A phenylalanine, flanked in its helix by a leucine and a glutamate, marks this site on ATP synthase subunit delta from Coprococcus sp. OM04-5BH. The binder is a nanobody, numbered sequentially rather than by an antibody scheme. All structures and effects on binding described here are computed, not measured.

Target: MPMTQKTINFARVLLELGMDGSKLQEVRQIFADNPLLVDALICPVVSKKEKLQVVDRLFEGEIKNFLKVLCENDGIDELFEILDCYEKMKLEADNVLCATLVYVTPPDAEQKKKIEDFLCKKYNRTSVRLDMVKDESLLGGFVIKTMDREYDWSLAGRHRMMTQKLVMR

Starting nanobody: QVQLAESGGGLVQPGGSLRLSCSASGGTSSINSMGWYRQAPGKQRELVASINVKMDFFTNYADSVKGRFTISRDNVEKRVYLEMNNLKPEDTAVYYCNAVRKLRHYWGQGTQVTVSS

A model of the two together, with the target as the first chain:
């Protein structure tokens, strides 16, 4: 699902502010531990002014001001999407390759390391973040997806190649 | 509302492996992320791992589990997996499946993971 332009714009603000990742994790934890806070911030009967007062009491520093801007722009319910987008932007700025590994049987540590080393070398990157997706339709093996290509080492992929050759006659 | 069903906990020796699974039902198209938190006796519930189930490339891990635990999502169903390798006694806790819809967190019943020799 594509991210909204609002989400992207707010994530860029976090990047420009140089927001500390550990501070953002604390924010996530506060929301996880405090359902009443969530209720107050999303409740349509609670005015924007009241929401800002809640933020003022519970948060400090730059993150407080950011959360207040979100409340003012009706963006608070996108907060976690914004934080996720920001973290990806940081990974990309730090020369980390983001890739998807599709599997049936999860790779062991040695297989995962080999895949990561291959991708680091191929794309000249410092490290790889693998997004792991299980898909029984592969029948076995792996598919690795990057921004620009797909490395299909699955049994399903090999079967499709054989079937396609027969049909294309 | 969103309902979560966990499985896969148990007793394992140090250095061992376990795989947790969690599935979501009720309003699943609106779930943004899923994952696991854990709570040891006398401690706060803490994030272990989370994964965005709407967008690619968004995973988050606690520092204490990086390199040992891997979260993944099912390509079709609203289901996530936690592969836990090289388990240590300090990983002993009740593990709760978590789902997030906007800012709201939903929790499973918890599954006990015990790592002891």
């Amino acid at each position: 699902m594509p991210m909204t332009q609002k989400t992207i714009n707010f994530a860029r603000v976090l990047l420009e502010l140089g927001m500390d990742g550990s501070k953002l994790q604390e924010v996530r934890q506060i929301f996880a531990d405090n359902p009443l806070l969530v209720d107050a911030l999303i409740c349509p009967v609670v005015s924007k002014k009241e929401k800002l007062q809640v933020v003022d009491r519970l948060f400090e520093g730059e993150i407080k001001n950011f959360l207040k801007v979100l409340c003012e722009n009706d963006g608070i319910d996108e907060l976690f999407e914004i934080l996720d987008c920001y973290e990806k932007m940081k990974l990309e700025a730090d020369n980390v390759l983001c890739a998807t590994l599709v599997y049936v049987t999860p790779p062991d540590a040695e297989q995962k390391k080999k895949i990561e080393d291959f991708l680091c070398k191929k794309y000249n990157r410092t490290s790889v973040r693998l997004d792991m997706v299980k898909d029984e339709s592969l029948l076995g093996g792996f598919v690795i997806k990057t921004m620009d290509r797909e490395y299909d080492w699955s049994l399903a992929g090999r079967h499709r190649m054989m079937t396609q050759k027969l049909v294309m006659r | 509302q969103v309902q979560l069903a966990e499985s896969g906990g148990g007793l394992v020796q140090p250095g061992g492996s376990l795989r947790l699974s969690c599935s979501a039902s009720g309003g699943t198209s609106s779930i943004n992320s899923m994952g696991w938190y854990r709570q040891a006796p006398g401690k706060q519930r803490e994030l272990v791992a989370s994964i965005n189930v709407k967008m690619d490339f968004f995973t988050n891990y606690a520092d204490s589990v990086k390199g040992r635990f891997t979260i993944s999502r099912d390509n079709v169903e609203k289901r996530v997996y936690l592969e836990m390798n090289n388990l240590k006694p300090e990983d002993t806790a009740v593990y709760y499946c978590n789902a997030v819809r906007k800012l709201r967190h939903y929790w499973g019943q918890g599954t006990q993971v015990t790592v002891s020799s």

That phenylalanine is the target's Phe80, which forms a hydrophobic patch with Phe31, Val38, Ile42 and Leu79. The nanobody's CDR3 covers this patch, CDR2 reaches from the target's Asp84 to its strands, and the framework pairs backbone to backbone with the target's Met132 and Lys134. Substitutions are always in the nanobody, and each variant is compared with its parent sequence, the best so far.

## Variant 1: N32R and L103I

Asn32 in CDR1 grazes the target's Glu81, while Leu103 in CDR3 fills the hydrophobic patch. With both replaced, predicted binding is much weaker. No reliable pose emerges, so the contacts cannot explain the loss.

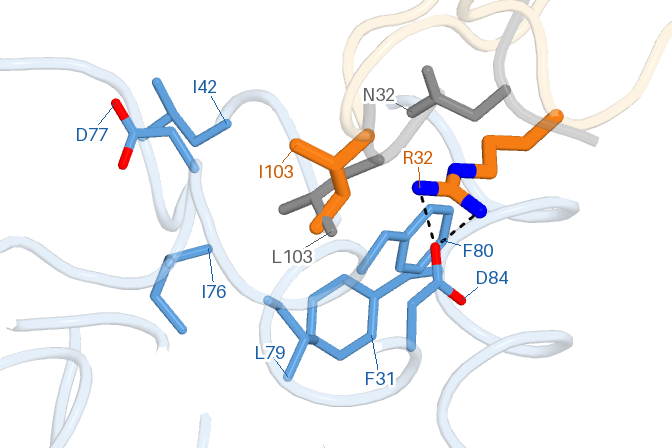
L103I and N32R near the target's Ile42, Phe80 and Asp84, with old side chains gray, new ones orange and target residues blue. Only one of the repeated predictions is pictured each time, with dashes for its possible hydrogen bonds; a bond that most other predictions lack is treated as absent in the text.

## Variant 2: F57L and V100P

Phe57 in CDR2 lies against the target's Cys98, Ala99 and Thr100, and Val100 in CDR3 touches its Phe80. The variant ranks far worse and has no dependable pose. Leucine may cover the strand poorly, or proline may distort CDR3.

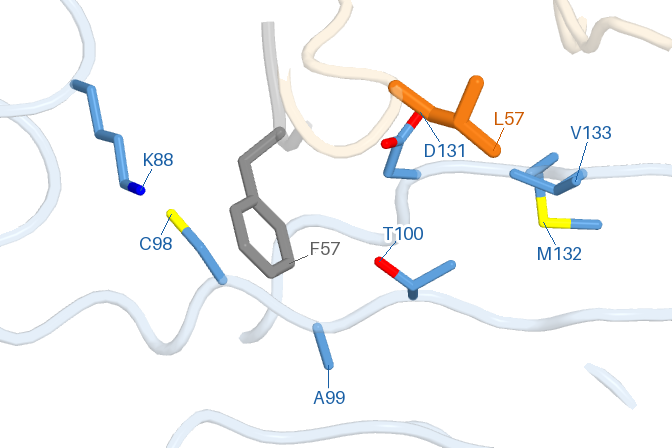
F57L, overlaid on the parent's pose, beside the target's Cys98, Ala99 and Thr100.

## Variant 3: F57M and L103Q

These substitutions replace the nanobody's ring on the target's strand and its leucine in the patch. The calculation strongly disfavors them and leaves the pose uncertain. A polar amide plausibly suits the patch badly, though methionine may share the blame.

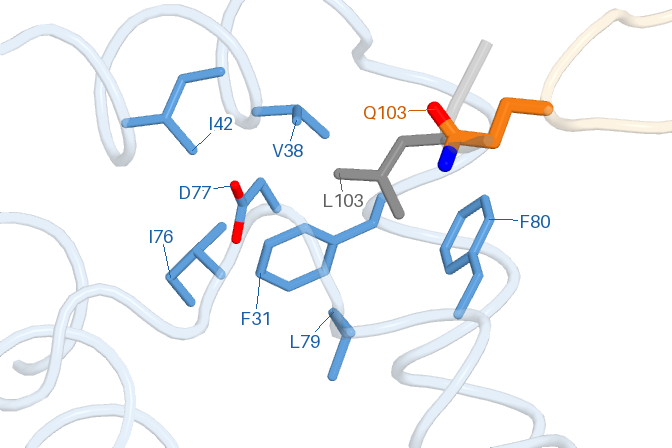
L103Q among the target's Phe31, Val38, Ile42 and Phe80.

## Variant 4: M55N and F58Y

In CDR2, Met55 touches the target's Met3, and Phe58 rests against its Asp84 and Lys88. This variant is predicted to bind worse. The nanobody docks differently, with its Tyr58 at the target's Gln29 and its Asn55 brushing Glu87 and Arg129. Added polarity may make the original seat less attractive.

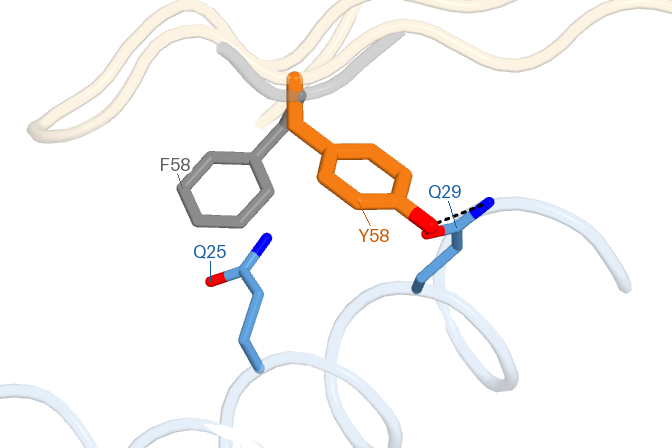
F58Y with the target's Gln25 and Gln29, the old binder overlaid on the new pose.

## Variant 5: F58L and L103I

The nanobody's Phe58, against the target's Asp84 and Lys88, becomes leucine, and its Leu103 in the patch becomes isoleucine. Predicted binding is greatly improved, and this becomes the parent sequence.

Leu58 keeps the ring's partners and adds the target's Glu87. Ile103 stays in the patch, trading the target's Ile76 and Leu79 for Asp77. The nanobody's Phe57 gains a backbone hydrogen bond to the target's Arg129, so a smaller neighbor may let CDR2 settle closer, although neither substitution is tested alone.

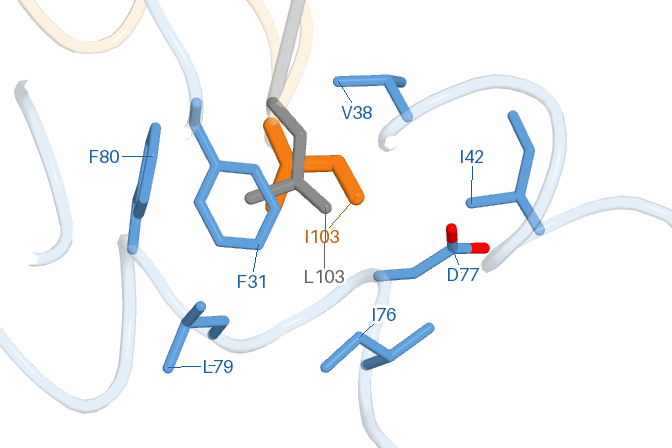
L103I surrounded by the target's Phe31, Val38, Ile42, Asp77 and Phe80.

## Variant 6: N52D and R104L

Asn52 in CDR2 hydrogen-bonds to the target's Asp84, while Arg104 in CDR3 touches its Val38 and forms a salt bridge with Asp39. Replacing them gives far weaker predicted binding and no trustworthy pose. Both changes make the nanobody more negative opposite acidic residues, a likely cause.

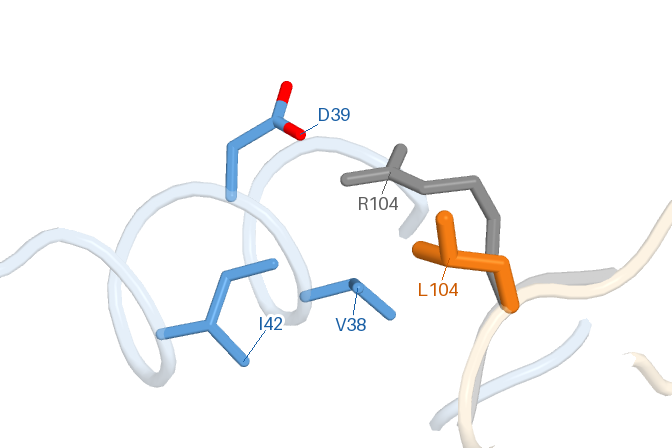
R104L, overlaid on the parent's pose, near the target's Val38, Asp39 and Ile42.

## Variant 7: N32R and V53L

The nanobody's Asn32 only skims the target's Glu81, and Val53 in CDR2 has no lasting contact. The variant ranks better and is carried forward as the parent sequence.

Arg32 lies along the target's Phe80 and Glu81 and forms a salt bridge with Asp84, while Leu53 still has no steady partner. The contacts point to arginine, whose length and charge suit this acidic helix, though an indirect effect of leucine is possible. Both substitutions of variant 1 are now present, so their effect evidently depends on the surrounding sequence.

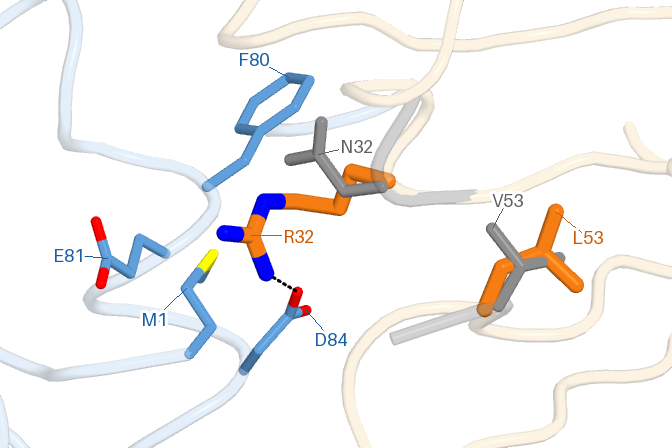
N32R and V53L with the target's Met1, Phe80, Glu81 and Asp84.

## Variant 8: R32W and T59I

The nanobody's Arg32 bridges to the target's Asp84, and Thr59 in CDR2 lightly touches its Arg129 and Asp131. The pair is heavily disfavored by the calculation. In a different pose, Trp32 meets the target's Arg28 and Phe80, and Ile59 finds no stable contact. An aromatic ring probably cannot make up for the lost charge pair.

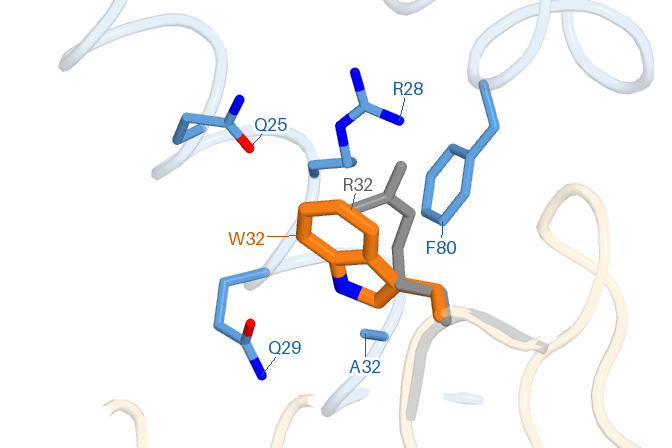
R32W near the target's Arg28 and Phe80, the old binder overlaid on the new pose.

## Variant 9: M55W and F57L

The nanobody's Met55 now touches the target's Met3, Asp84 and Cys85, while its Phe57 covers Cys98, Ala99 and Asp131. Predicted binding is sharply reduced. The pose shifts, with Trp55 against the target's Lys88 and Leu57 just reaching its Arg129. Extra bulk at one position and a lost ring at the other may unseat CDR2.

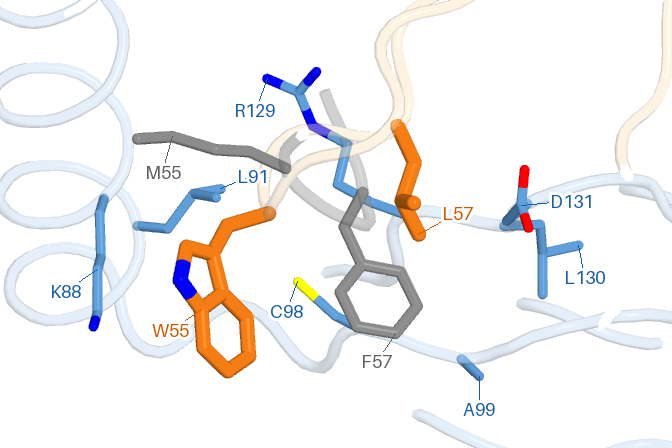
M55W and F57L near the target's Lys88, Cys98, Ala99 and Arg129.

## Variant 10: M55L and D56E

Beside the nanobody's Met55, which spans the target's Met3, Asp84 and Cys85, Asp56 makes a backbone hydrogen bond to the target's Lys88 and sits close to its like-charged Asp131. Predicted binding is essentially unchanged, and the parent sequence stays. Leu55 retains only Asp84, while Glu56 keeps the backbone bond, suggesting that methionine's other contacts are dispensable here.

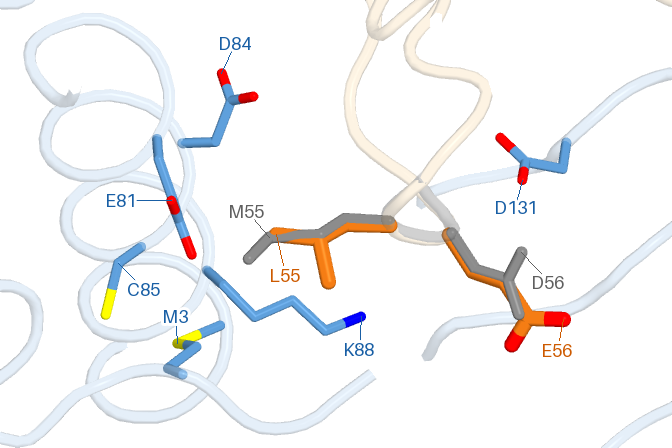
M55L and D56E with the target's Met3, Asp84, Cys85 and Lys88.

## Variant 11: I103Y and R104K

In CDR3, Ile103 occupies the patch, and Arg104 pairs with the target's Asp39 and leans on its Ile42. The variant is predicted to bind far worse, with no credible pose. Tyrosine may be too large for the patch, or lysine may not reproduce arginine's reach.

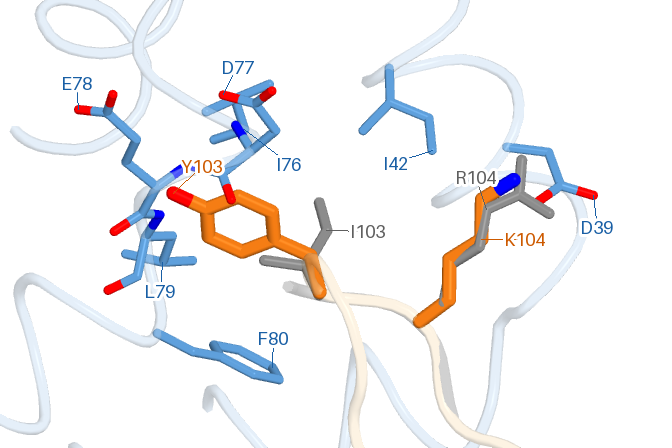
I103Y and R104K, overlaid on the parent's pose, near the target's Asp39, Ile42 and Phe80.

## Variant 12: R32N and K102N

The nanobody's Arg32 and CDR3 Lys102 form salt bridges with the target's Asp84 and Asp77, respectively. With asparagine at both, the design ranks much worse. Asn32 hydrogen-bonds to the target's Arg28 and touches Phe80, while Asn102 meets its Glu81. Both bridges are gone, and neutral amides seem poor replacements on this acidic face.

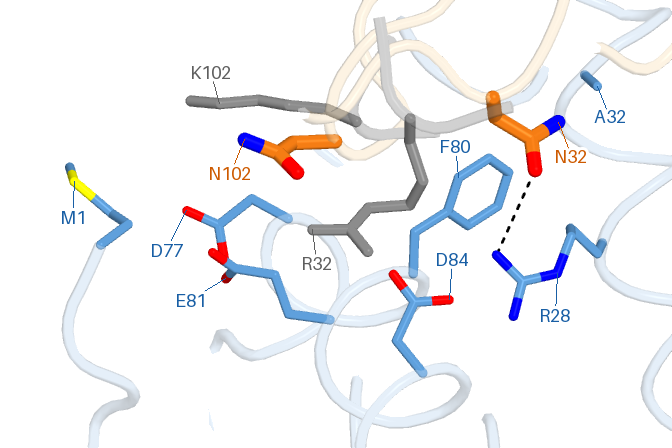
R32N and K102N with the target's Arg28, Asp77, Glu81 and Asp84.

## Variant 13: D56A and F57Q

The nanobody's Asp56 makes a backbone bond to the target's Lys88, and its Phe57 makes others to Arg129 and Asp131. Predicted binding is far weaker. The pose shifts and neither new residue holds a contact, so any relief of repulsion from the target's Asp131 apparently cannot offset losing this CDR2 anchor.

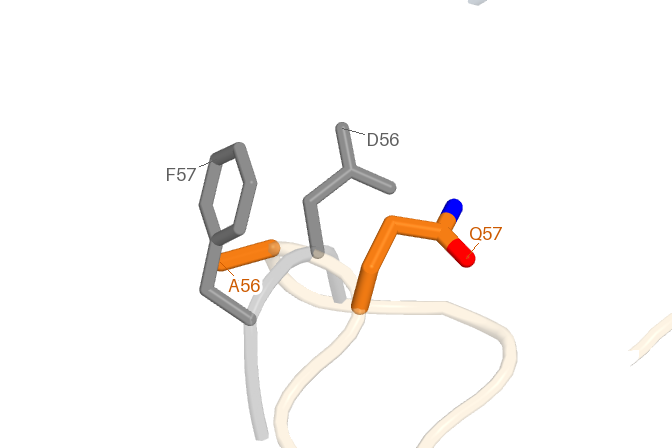
F57Q and D56A, the old binder overlaid on the new pose, with no target residue close enough to draw.

## Variant 14: R32K and D56G

The nanobody's Arg32 contacts the target's Phe80, Glu81 and Asp84, and its Asp56 bonds to Lys88. The calculation disfavors this variant. Lys32 bridges to the target's Glu81 instead, without the Phe80 contact, and Gly56 loses the backbone bond. Charge alone may not replace arginine, or glycine may loosen CDR2.

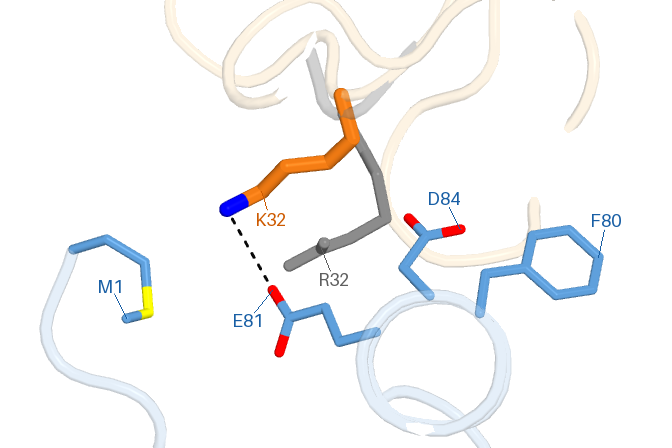
R32K beside the target's Phe80, Glu81 and Asp84.

## Variant 15: R32K and F57W

Here the nanobody's Arg32, on the acidic helix, changes together with its Phe57, on the target's Cys98 and Ala99. Predicted binding is greatly reduced, and no pose is convincing. The drop exceeds that of variant 14, which shares Lys32, hinting that tryptophan is too bulky.

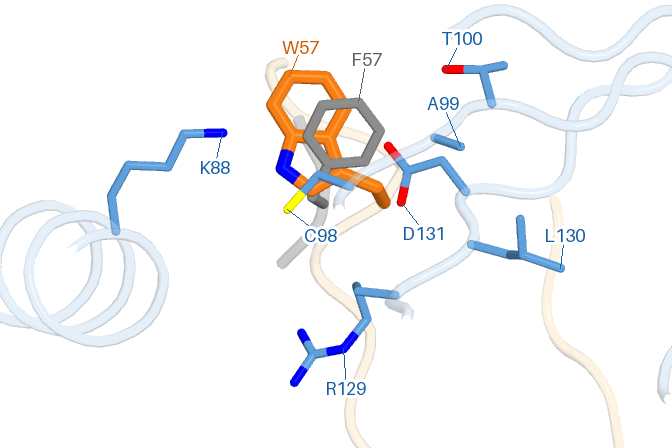
F57W, overlaid on the parent's pose, near the target's Cys98, Ala99 and Asp131.

## Variant 16: L58V and R104K

The nanobody's Leu58 rests against the target's Asp84 and Glu87, and its Arg104 bridges to Asp39. Conservative as the substitutions are, the variant ranks far worse and lacks a reliable pose. Valine may fall short of the helix, but R104K also appears in variant 11 and could contribute to both losses.

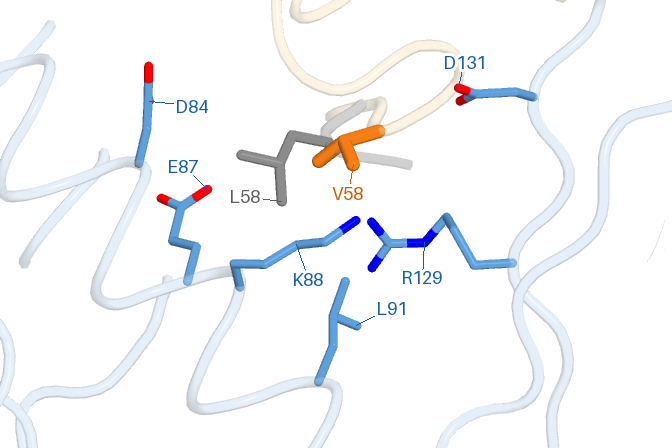
L58V, overlaid on the parent's pose, near the target's Asp84, Glu87 and Lys88.

## What the target wants

The best design is variant 7, carrying N32R, V53L, F58L and L103I. It has a confidently modelled interface and is predicted to bind far better than the start.

Final nanobody: QVQLAESGGGLVQPGGSLRLSCSASGGTSSIRSMGWYRQAPGKQRELVASINLKMDFLTNYADSVKGRFTISRDNVEKRVYLEMNNLKPEDTAVYYCNAVRKIRHYWGQGTQVTVSS

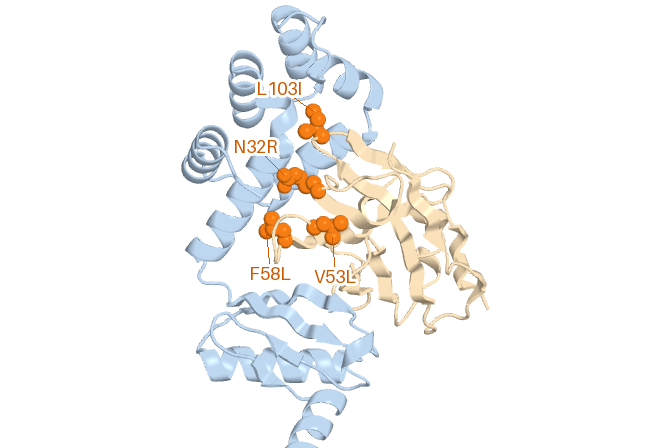
The final complex, with the target pale blue, the nanobody pale orange and side chains that differ from the start as orange spheres.

The predictions favor an aliphatic side chain at nanobody position 103 in the target's Phe80 patch, ringed by positive charges: Arg32, Lys102 and Arg104, facing the target's Asp84, Asp77 and Asp39. In CDR2 they favor Phe57 against the target's strands, Leu58 against its helix and Asn52 bonded to its Asp84, while Leu55 and Glu56 are tolerated together. The framework's pairing with the target's Met132 and Lys134 persists but was never tested by substitution.

Since substitutions came in pairs, individual preferences remain inferences. The calculation argues against replacing the nanobody's Phe57, putting glutamine or tyrosine at its position 103, removing positive charge opposite the target's acidic residues, or assuming that lysine can stand in for arginine.